# Tuning a minibinder against a bacterial YCII-related domain

The surface this binder covers on its target, a bacterial YCII-related domain-containing protein, runs from helices across a loop to neighboring strands. It mixes aromatic and aliphatic side chains with arginines and aspartates. The binder has 66 residues and meets this surface mainly with the first two of its three helices.

Target sequence: MEYVMLIFESPADFEARTEERGEPFRGAWRAYFQAMVDAGVYVDGRPLHAGARGTTIRVRGGKRQVEDGPYADTKEQLAGFIVFELPSLDAALDWAARCPSAASGTVEVRPVDAGIHAAMTG

Starting binder: SAADDAHRLFRRLLREARHMGPEDRQEFLDLLVDHFMDFWFGEDPDGAMARLEREAERFRARRRRR

Predicted structure:
Amino acid sequence: MEYVMLIFESPADFEARTEERGEPFRGAWRAYFQAMVDAGVYVDGRPLHAGARGTTIRVRGGKRQVEDGPYADTKEQLAGFIVFELPSLDAALDWAARCPSAASGTVEVRPVDAGIHAAMTG
Amino acid sequence: SAADDAHRLFRRLLREARHMGPEDRQEFLDLLVDHFMDFWFGEDPDGAMARLEREAERFRARRRRR
Repeated sequence: MEYVMLIFESPADFEARTEERGEPFRGAWRAYFQAMVDAGVYVDGRPLHAGARGTTIRVRGGKRQVEDGPYADTKEQLAGFIVFELPSLDAALDWAARCPSAASGTVEVRPVDAGIHAAMTG
Repeated sequence: SAADDAHRLFRRLLREARHMGPEDRQEFLDLLVDHFMDFWFGEDPDGAMARLEREAERFRARRRRR
């Protein structure tokens, strides 16, 4: 069964992605990613730019409303996602707890809706 | 897009690794992880994927000579 980890990070974690002083964070991510591929559970994933680079859109009465920034402007913002192939929610939570961003931010786990996903990708 | 192409390349290489013997698989996965880190956290993701493609081809060539 596929589970998605939605990874939320503080501004400090976003900065650690590219700064030399962020090496411990990147090293922890390398170890985590290595563990995922060694276990054969990694399916997919993408890092996202910080929410300040985002744009939101909604349509009301046929009119587009476009605003700069993320929909949820919070201290921890969506930073990326990873999809796992795992046998249970408990296994997914075990993997989520090992995520470096779970220690300094938050990881939200959701099962993938296989029925809708299969219909869309068909 | 170039980012989508790079992601498809990475996933294809992960699938290829599943068909290798254990020692070759581990060596190949280690190579993939190094270049994925450059892609995920680096400033030049397209360059990281081009380097990964070249190193994967070098890896295949070494296996064929054995």

All structures and outcomes here are computed, so experiments could tell a different story. Each mutant is built on and compared with the baseline, the best design up to that point. Target residues are labeled as such; all others belong to the binder.

## Phe10Ser + Leu14Ala + Arg18Gln + Met37Tyr

This mutant is predicted to diminish binding and is dropped. In the starting design, Phe10 and Leu14 rest against target Tyr42, Leu14 also meets target Val37, and Met37 lies along target Arg26 and Arg30. Arg18 only grazes the target. The mutant cannot be placed reliably; shrinking two hydrophobic side chains in helix 1 is a plausible cause.

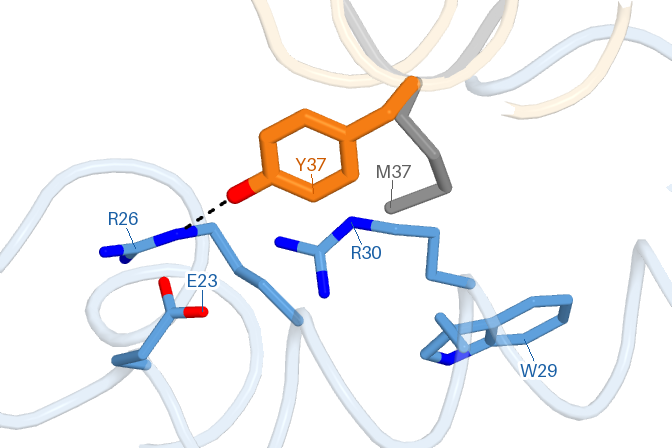
Met37Tyr near target Glu23, Arg26, Trp29 and Arg30, with the old side chain gray, the new one orange and target residues blue. The close-ups each come from a single predicted structure, whose polar contacts are dashed; the discussion ignores those that don't recur across predictions.

## Glu43Leu

The calculation strongly favors this substitution, which becomes the baseline. Glu43, in the loop after helix 2, has no lasting partner, whereas leucine packs against target Thr18. A nonpolar side chain probably suits the threonine's methyl group and is cheaper to take out of water. Elsewhere, His7 gains hydrogen bonds to target Arg46 and the Gly45 backbone.

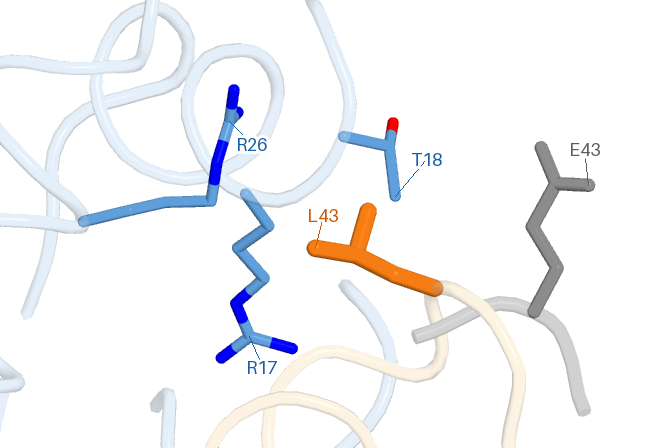
Glu43Leu with target Arg17, Thr18 and Arg26.

## Gln26Lys + Asp30Ser + Phe39Tyr

These three are predicted to boost binding and are kept. In helix 2, Gln26 gives up a hydrogen bond to target Asp38. Asp30 loses one to target Gln34, which serine only brushes, but its negative charge no longer sits beside target Asp38. Relief of that repulsion may outweigh the lost bonds. Neither residue at position 39 makes steady contact in this comparison.

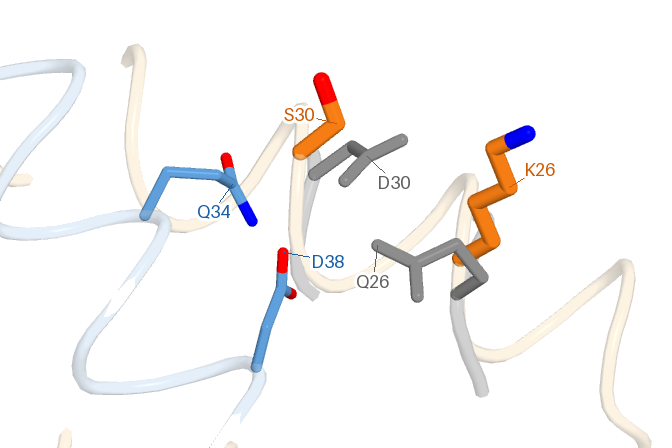
Asp30Ser and Gln26Lys with target Gln34 and Asp38.

## His7Ala + Arg8Ala + Arg11Lys + Arg58Glu

The combination is predicted to be helpful and is carried forward. Ala7 loses histidine's hydrogen bonds but still packs on target Arg46, which Ala8 grazes. Lys11 preserves the salt bridge to target Asp44 without arginine's close approach to the like-charged target Arg46. Position 58, in helix 3, stays off the interface.

Asp5 now pairs with target Arg46, while Tyr39 reaches target Pro47 and Trp40 reaches target Trp29. Less positive charge around target Arg46 may explain the gain, though no single substitution can be credited.

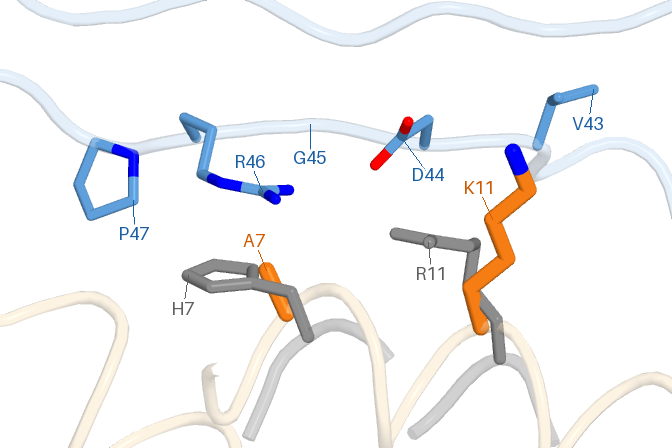
Arg11Lys and His7Ala with target Val43, Asp44, Gly45, Arg46 and Pro47.

## Ala7Leu + Phe10Trp + Leu29Trp

Binding is predicted to diminish sharply, so the baseline stands. Leu7 and Trp29 keep their predecessors' partners, target Arg46 and Val37 respectively. Phe10, however, nestles among target Phe33, Val37 and Tyr42, and tryptophan merely skims the last two. The Asp5 salt bridge also disappears. The added bulk may keep the helices from seating properly.

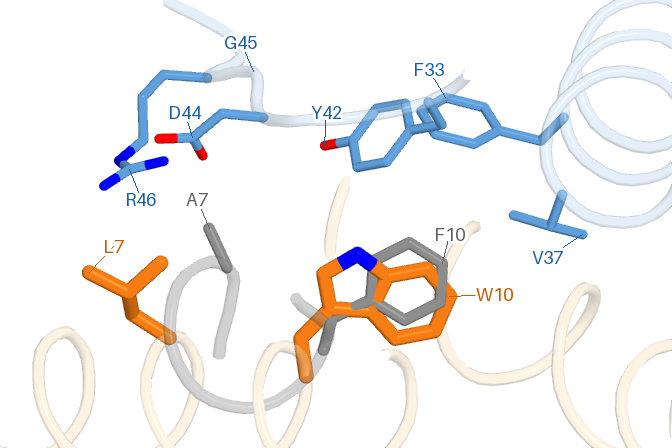
Phe10Trp and Ala7Leu with target Phe33, Val37, Tyr42, Asp44 and Arg46.

## Leu29Gln

This substitution is favored by the calculation and joins the baseline. Glutamine packs on target Val37 as leucine does, while Phe10 loses its contact with that valine. A polar tip might suit a spot near target Gln34 and Asp38, but the contacts do not explain the gain.

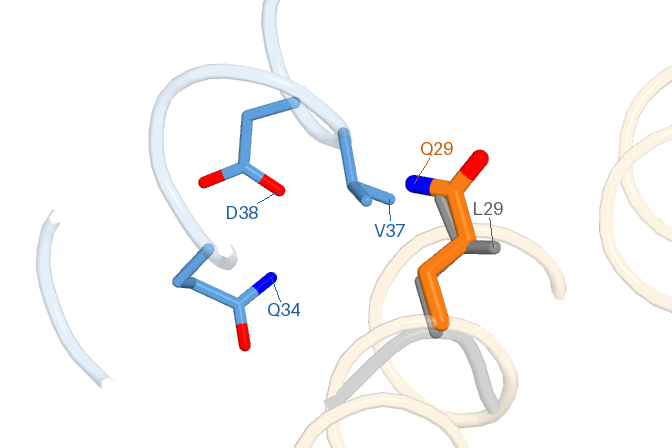
Leu29Gln with target Gln34, Val37 and Asp38.

## Phe36Val

The change is predicted to be harmful and is discarded. Phe36 in helix 2 packs against target Phe33, ring to ring. Valine makes no steady contact, apparently being too short to span the gap.

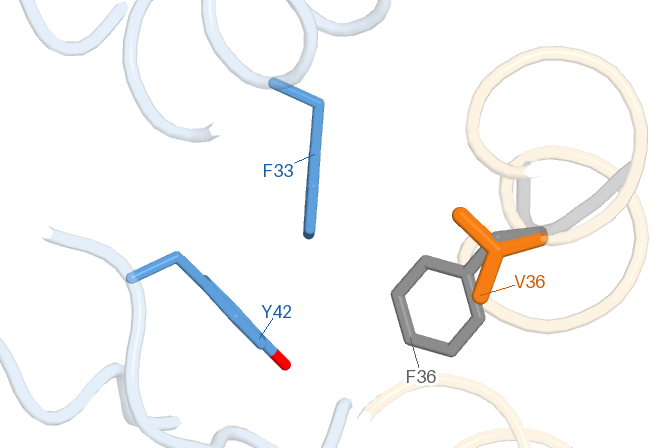
Phe36Val with target Phe33 and Tyr42.

## Ala2Leu + His19Ser + Pro45Ala

These substitutions are predicted to be harmless but bring no gain, so they are not adopted. They lie at the N-terminus, in helix 1 and in helix 3, and none engages the target before or after.

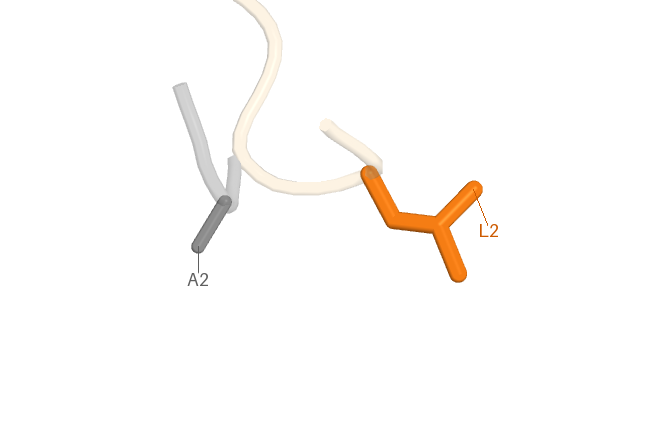
Ala2Leu, with the old binder laid onto the new pose and no target residue close enough to draw.

## Leu14Tyr

The calculation disfavors this mutant, and Leu14 stays. Tyrosine retains packing on target Val37 and Tyr42 and even adds a hydrogen bond to the latter's backbone. Yet Phe10 loses target Phe33, suggesting that the larger ring displaces its neighbor. A new hydrogen bond need not repay disturbed packing.

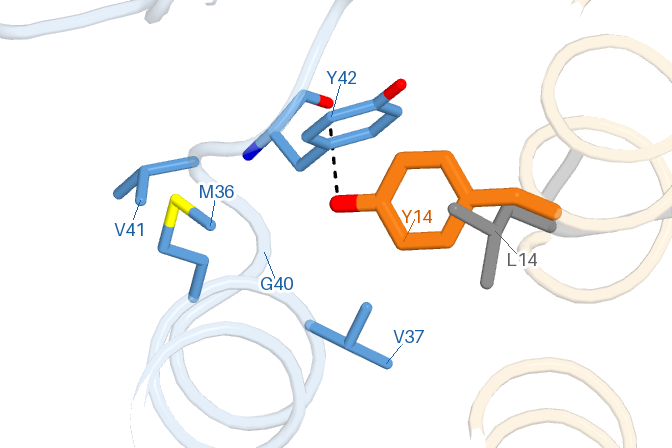
Leu14Tyr with target Met36, Val37, Gly40, Val41 and Tyr42.

## Asp34Glu

Predicted binding is essentially unchanged, as is the baseline. Asp34 in helix 2 only grazes target Arg30, and the longer glutamate forms a salt bridge with it. Water may compete for these charges well enough to cancel the benefit.

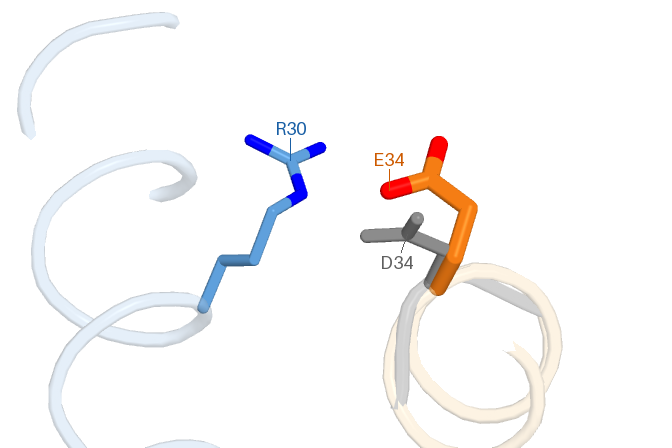
Asp34Glu with target Arg30.

## Ala7Val + Val33Ala + Met37Gly

This trio is predicted to be very harmful and is rejected. In the baseline, Ala7 touches target Arg46, Val33 fits against target Phe33, Gln34 and Val37, and Met37 covers target Arg30 and Phe33. No dependable binding mode emerges for the mutant. It probably hollows out the interface, and glycine may also weaken helix 2.

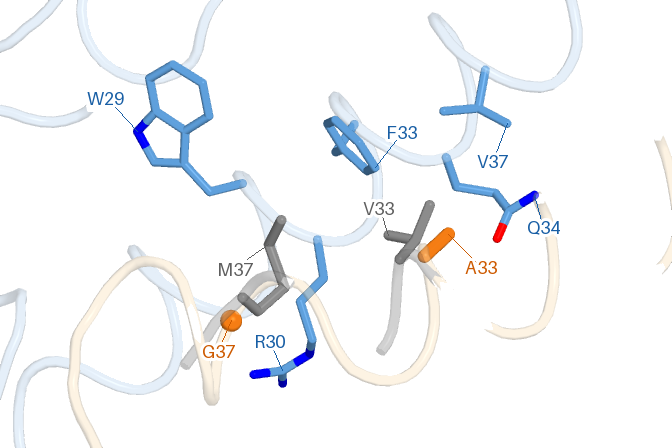
Val33Ala and Met37Gly with target Trp29, Arg30, Phe33, Gln34 and Val37.

## Ser30Asp + Val33Lys + Trp40Phe + Leu43Gln

The calculation heavily disfavors this set, which is left behind. Trp40 normally spans target Trp29, Phe33, Gly45, Arg46, Pro47 and Ile82, a broad site that phenylalanine would be expected to fill less well. The other changes restore a negative charge near target Asp38, put a charge on a packed position and make the partner of target Thr18 polar. With the mutant's placement uncertain, any of these could be responsible.

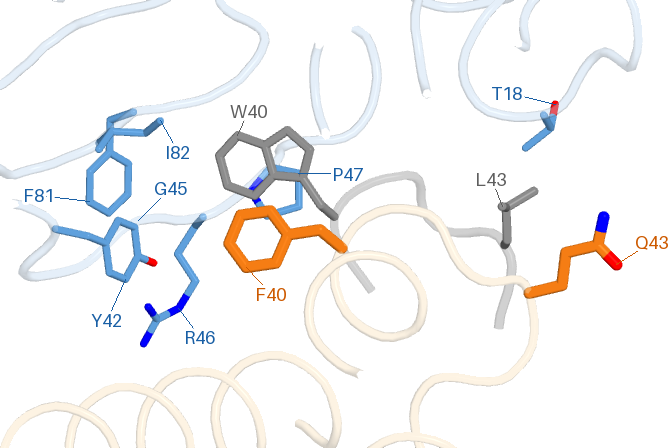
Trp40Phe and Leu43Gln with target Thr18, Tyr42, Arg46, Pro47, Phe81 and Ile82.

## Leu14Val

Valine is predicted to be neutral, so the baseline keeps leucine. The shorter side chain holds target Val37 but loses target Tyr42. New hydrogen bonds, from Arg18 to the target Tyr42 backbone and from Gln29 to target Asp38, may compensate. Position 14 seems to accept modest shrinking more readily than a ring.

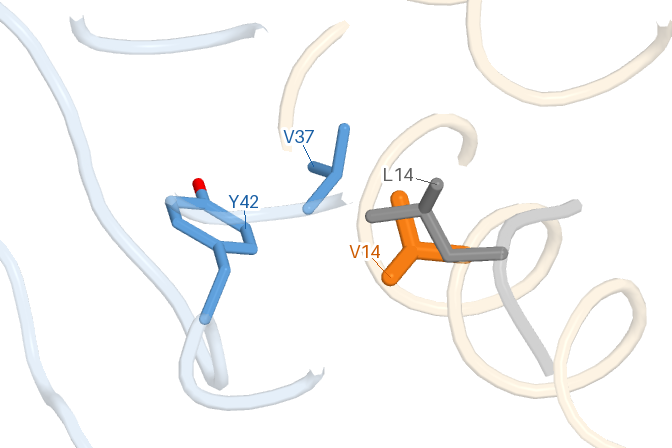
Leu14Val with target Val37 and Tyr42.

## Ala7Leu

On its own, this substitution is predicted to diminish binding greatly, and it is not kept. Leucine still packs on target Arg46, but that arginine's salt bridge shifts from Asp5 to Asp4, and Phe10 loses target Phe33. Leucine may nudge helix 1 out of position, although the earlier fit of histidine suggests that size is not the whole story. This substitution could also account for much of the loss in the earlier triple mutant containing it.

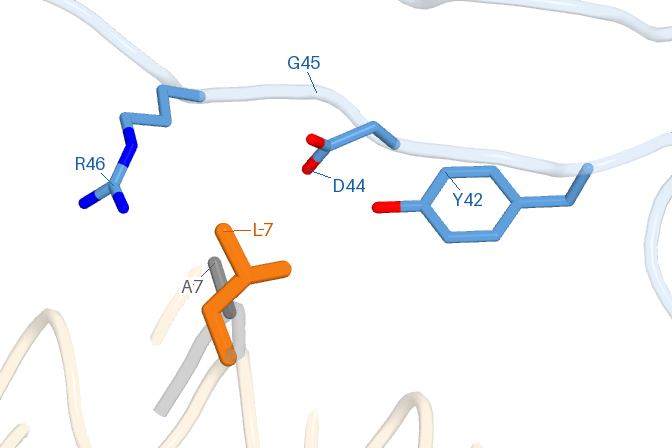
Ala7Leu with target Tyr42, Asp44, Gly45 and Arg46.

## Phe10Val + Phe36His + Met37Leu + Gly42Pro

A large loss of binding is predicted, and the baseline remains. Phe10, Phe36 and Met37 all converge on target Phe33, so smaller, more polar or differently shaped replacements could undo that cluster. Proline may also constrain the loop where Gly42 skims target Thr18. The modelled complex is too uncertain to distinguish these causes.

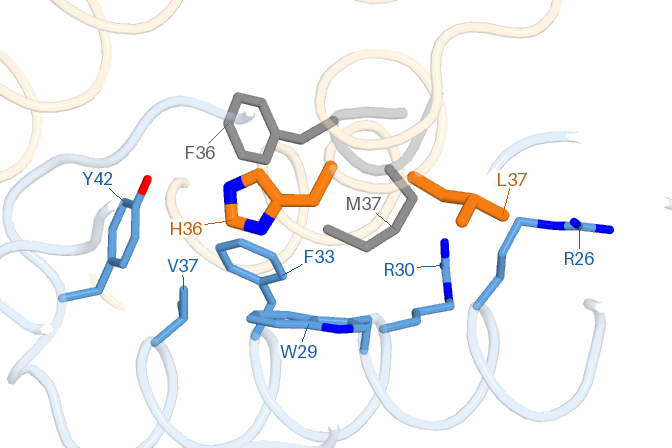
Met37Leu and Phe36His with target Arg26, Trp29, Arg30, Phe33, Val37 and Tyr42.

## Asp5Gly + Leu14Met + Met37Arg + Phe41Leu

This mutant is strongly disfavored by the calculation and is set aside. It removes the charge that pairs with target Arg46, alters the packing on target Val37 and Tyr42, and places an arginine beside target Arg30. It also takes away the Phe41 ring, which lies among target Arg17, Arg26 and Trp29. No trustworthy arrangement is found, so charge repulsion and lost packing remain only suspects.

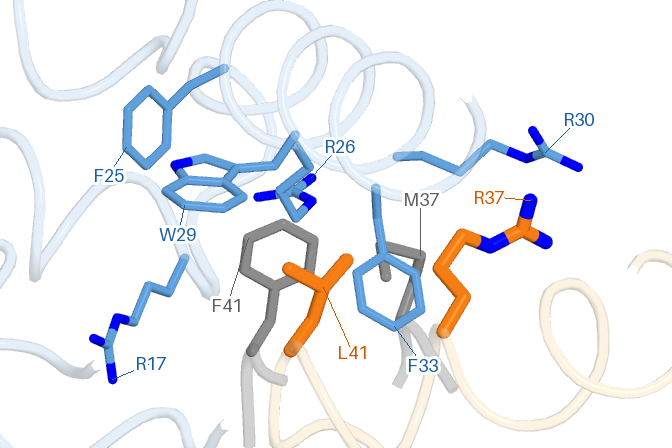
Phe41Leu and Met37Arg with target Arg17, Phe25, Arg26, Trp29, Arg30 and Phe33.

## Asp5Tyr + Phe36Tyr + Phe41Leu

Together these are predicted to be severely harmful, leaving the baseline in place. Tyr5 makes no steady contact, and Asp4 takes over the salt bridge to target Arg46. Tyr36 and Leu41 keep their predecessors' partners, so the contacts hardly explain so large a loss. Burying a hydroxyl at position 36, or losing a flat ring against the target's arginines at position 41, might contribute.

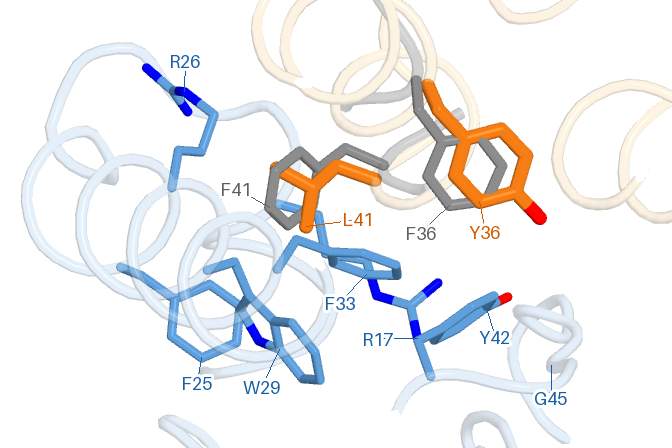
Phe41Leu and Phe36Tyr with target Arg17, Arg26, Trp29, Phe33 and Tyr42.

## What this target wants from a binder

The best design carries His7Ala + Arg8Ala + Arg11Lys + Gln26Lys + Leu29Gln + Asp30Ser + Phe39Tyr + Glu43Leu + Arg58Glu. It is predicted to bind far better than the starting design, with a confidently modelled interface.

Final binder: SAADDAAALFKRLLREARHMGPEDRKEFQSLLVDHFMDYWFGLDPDGAMARLEREAEEFRARRRRR

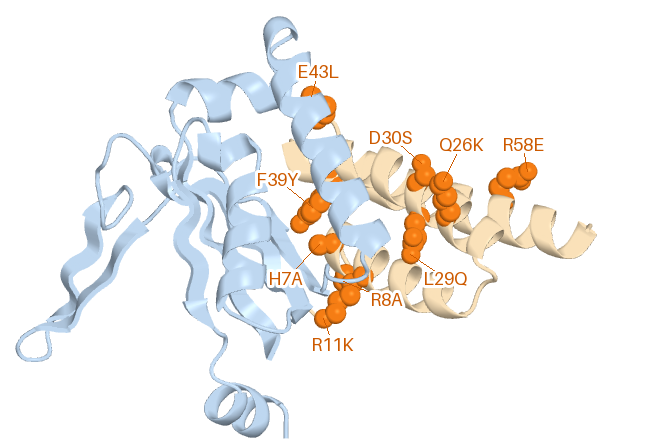
The final complex, with the target pale blue, the binder pale orange and side chains that differ from the start as orange spheres.

The predictions favor a hydrophobic center around target Phe33, made of Phe10, Val33, Phe36, Met37 and Trp40, with Phe41 extending toward target Trp29 and its neighboring arginines. Only position 36 is tested alone, where a ring is preferred to valine; support for the rest comes from contacts and combined substitutions. Single substitutions also favor leucine at 43 against target Thr18, glutamine at 29, alanine over leucine at 7, and a medium aliphatic side chain at 14.

At the rim, the calculations favor complementary charges: Asp5 for target Arg46, Lys11 for target Asp44, and probably no acid at 30 near target Asp38. They argue against extra bulk on the contact face of helix 1 and against shrinking or charging the hydrophobic center. An added hydrogen bond or salt bridge does not by itself guarantee better predicted binding.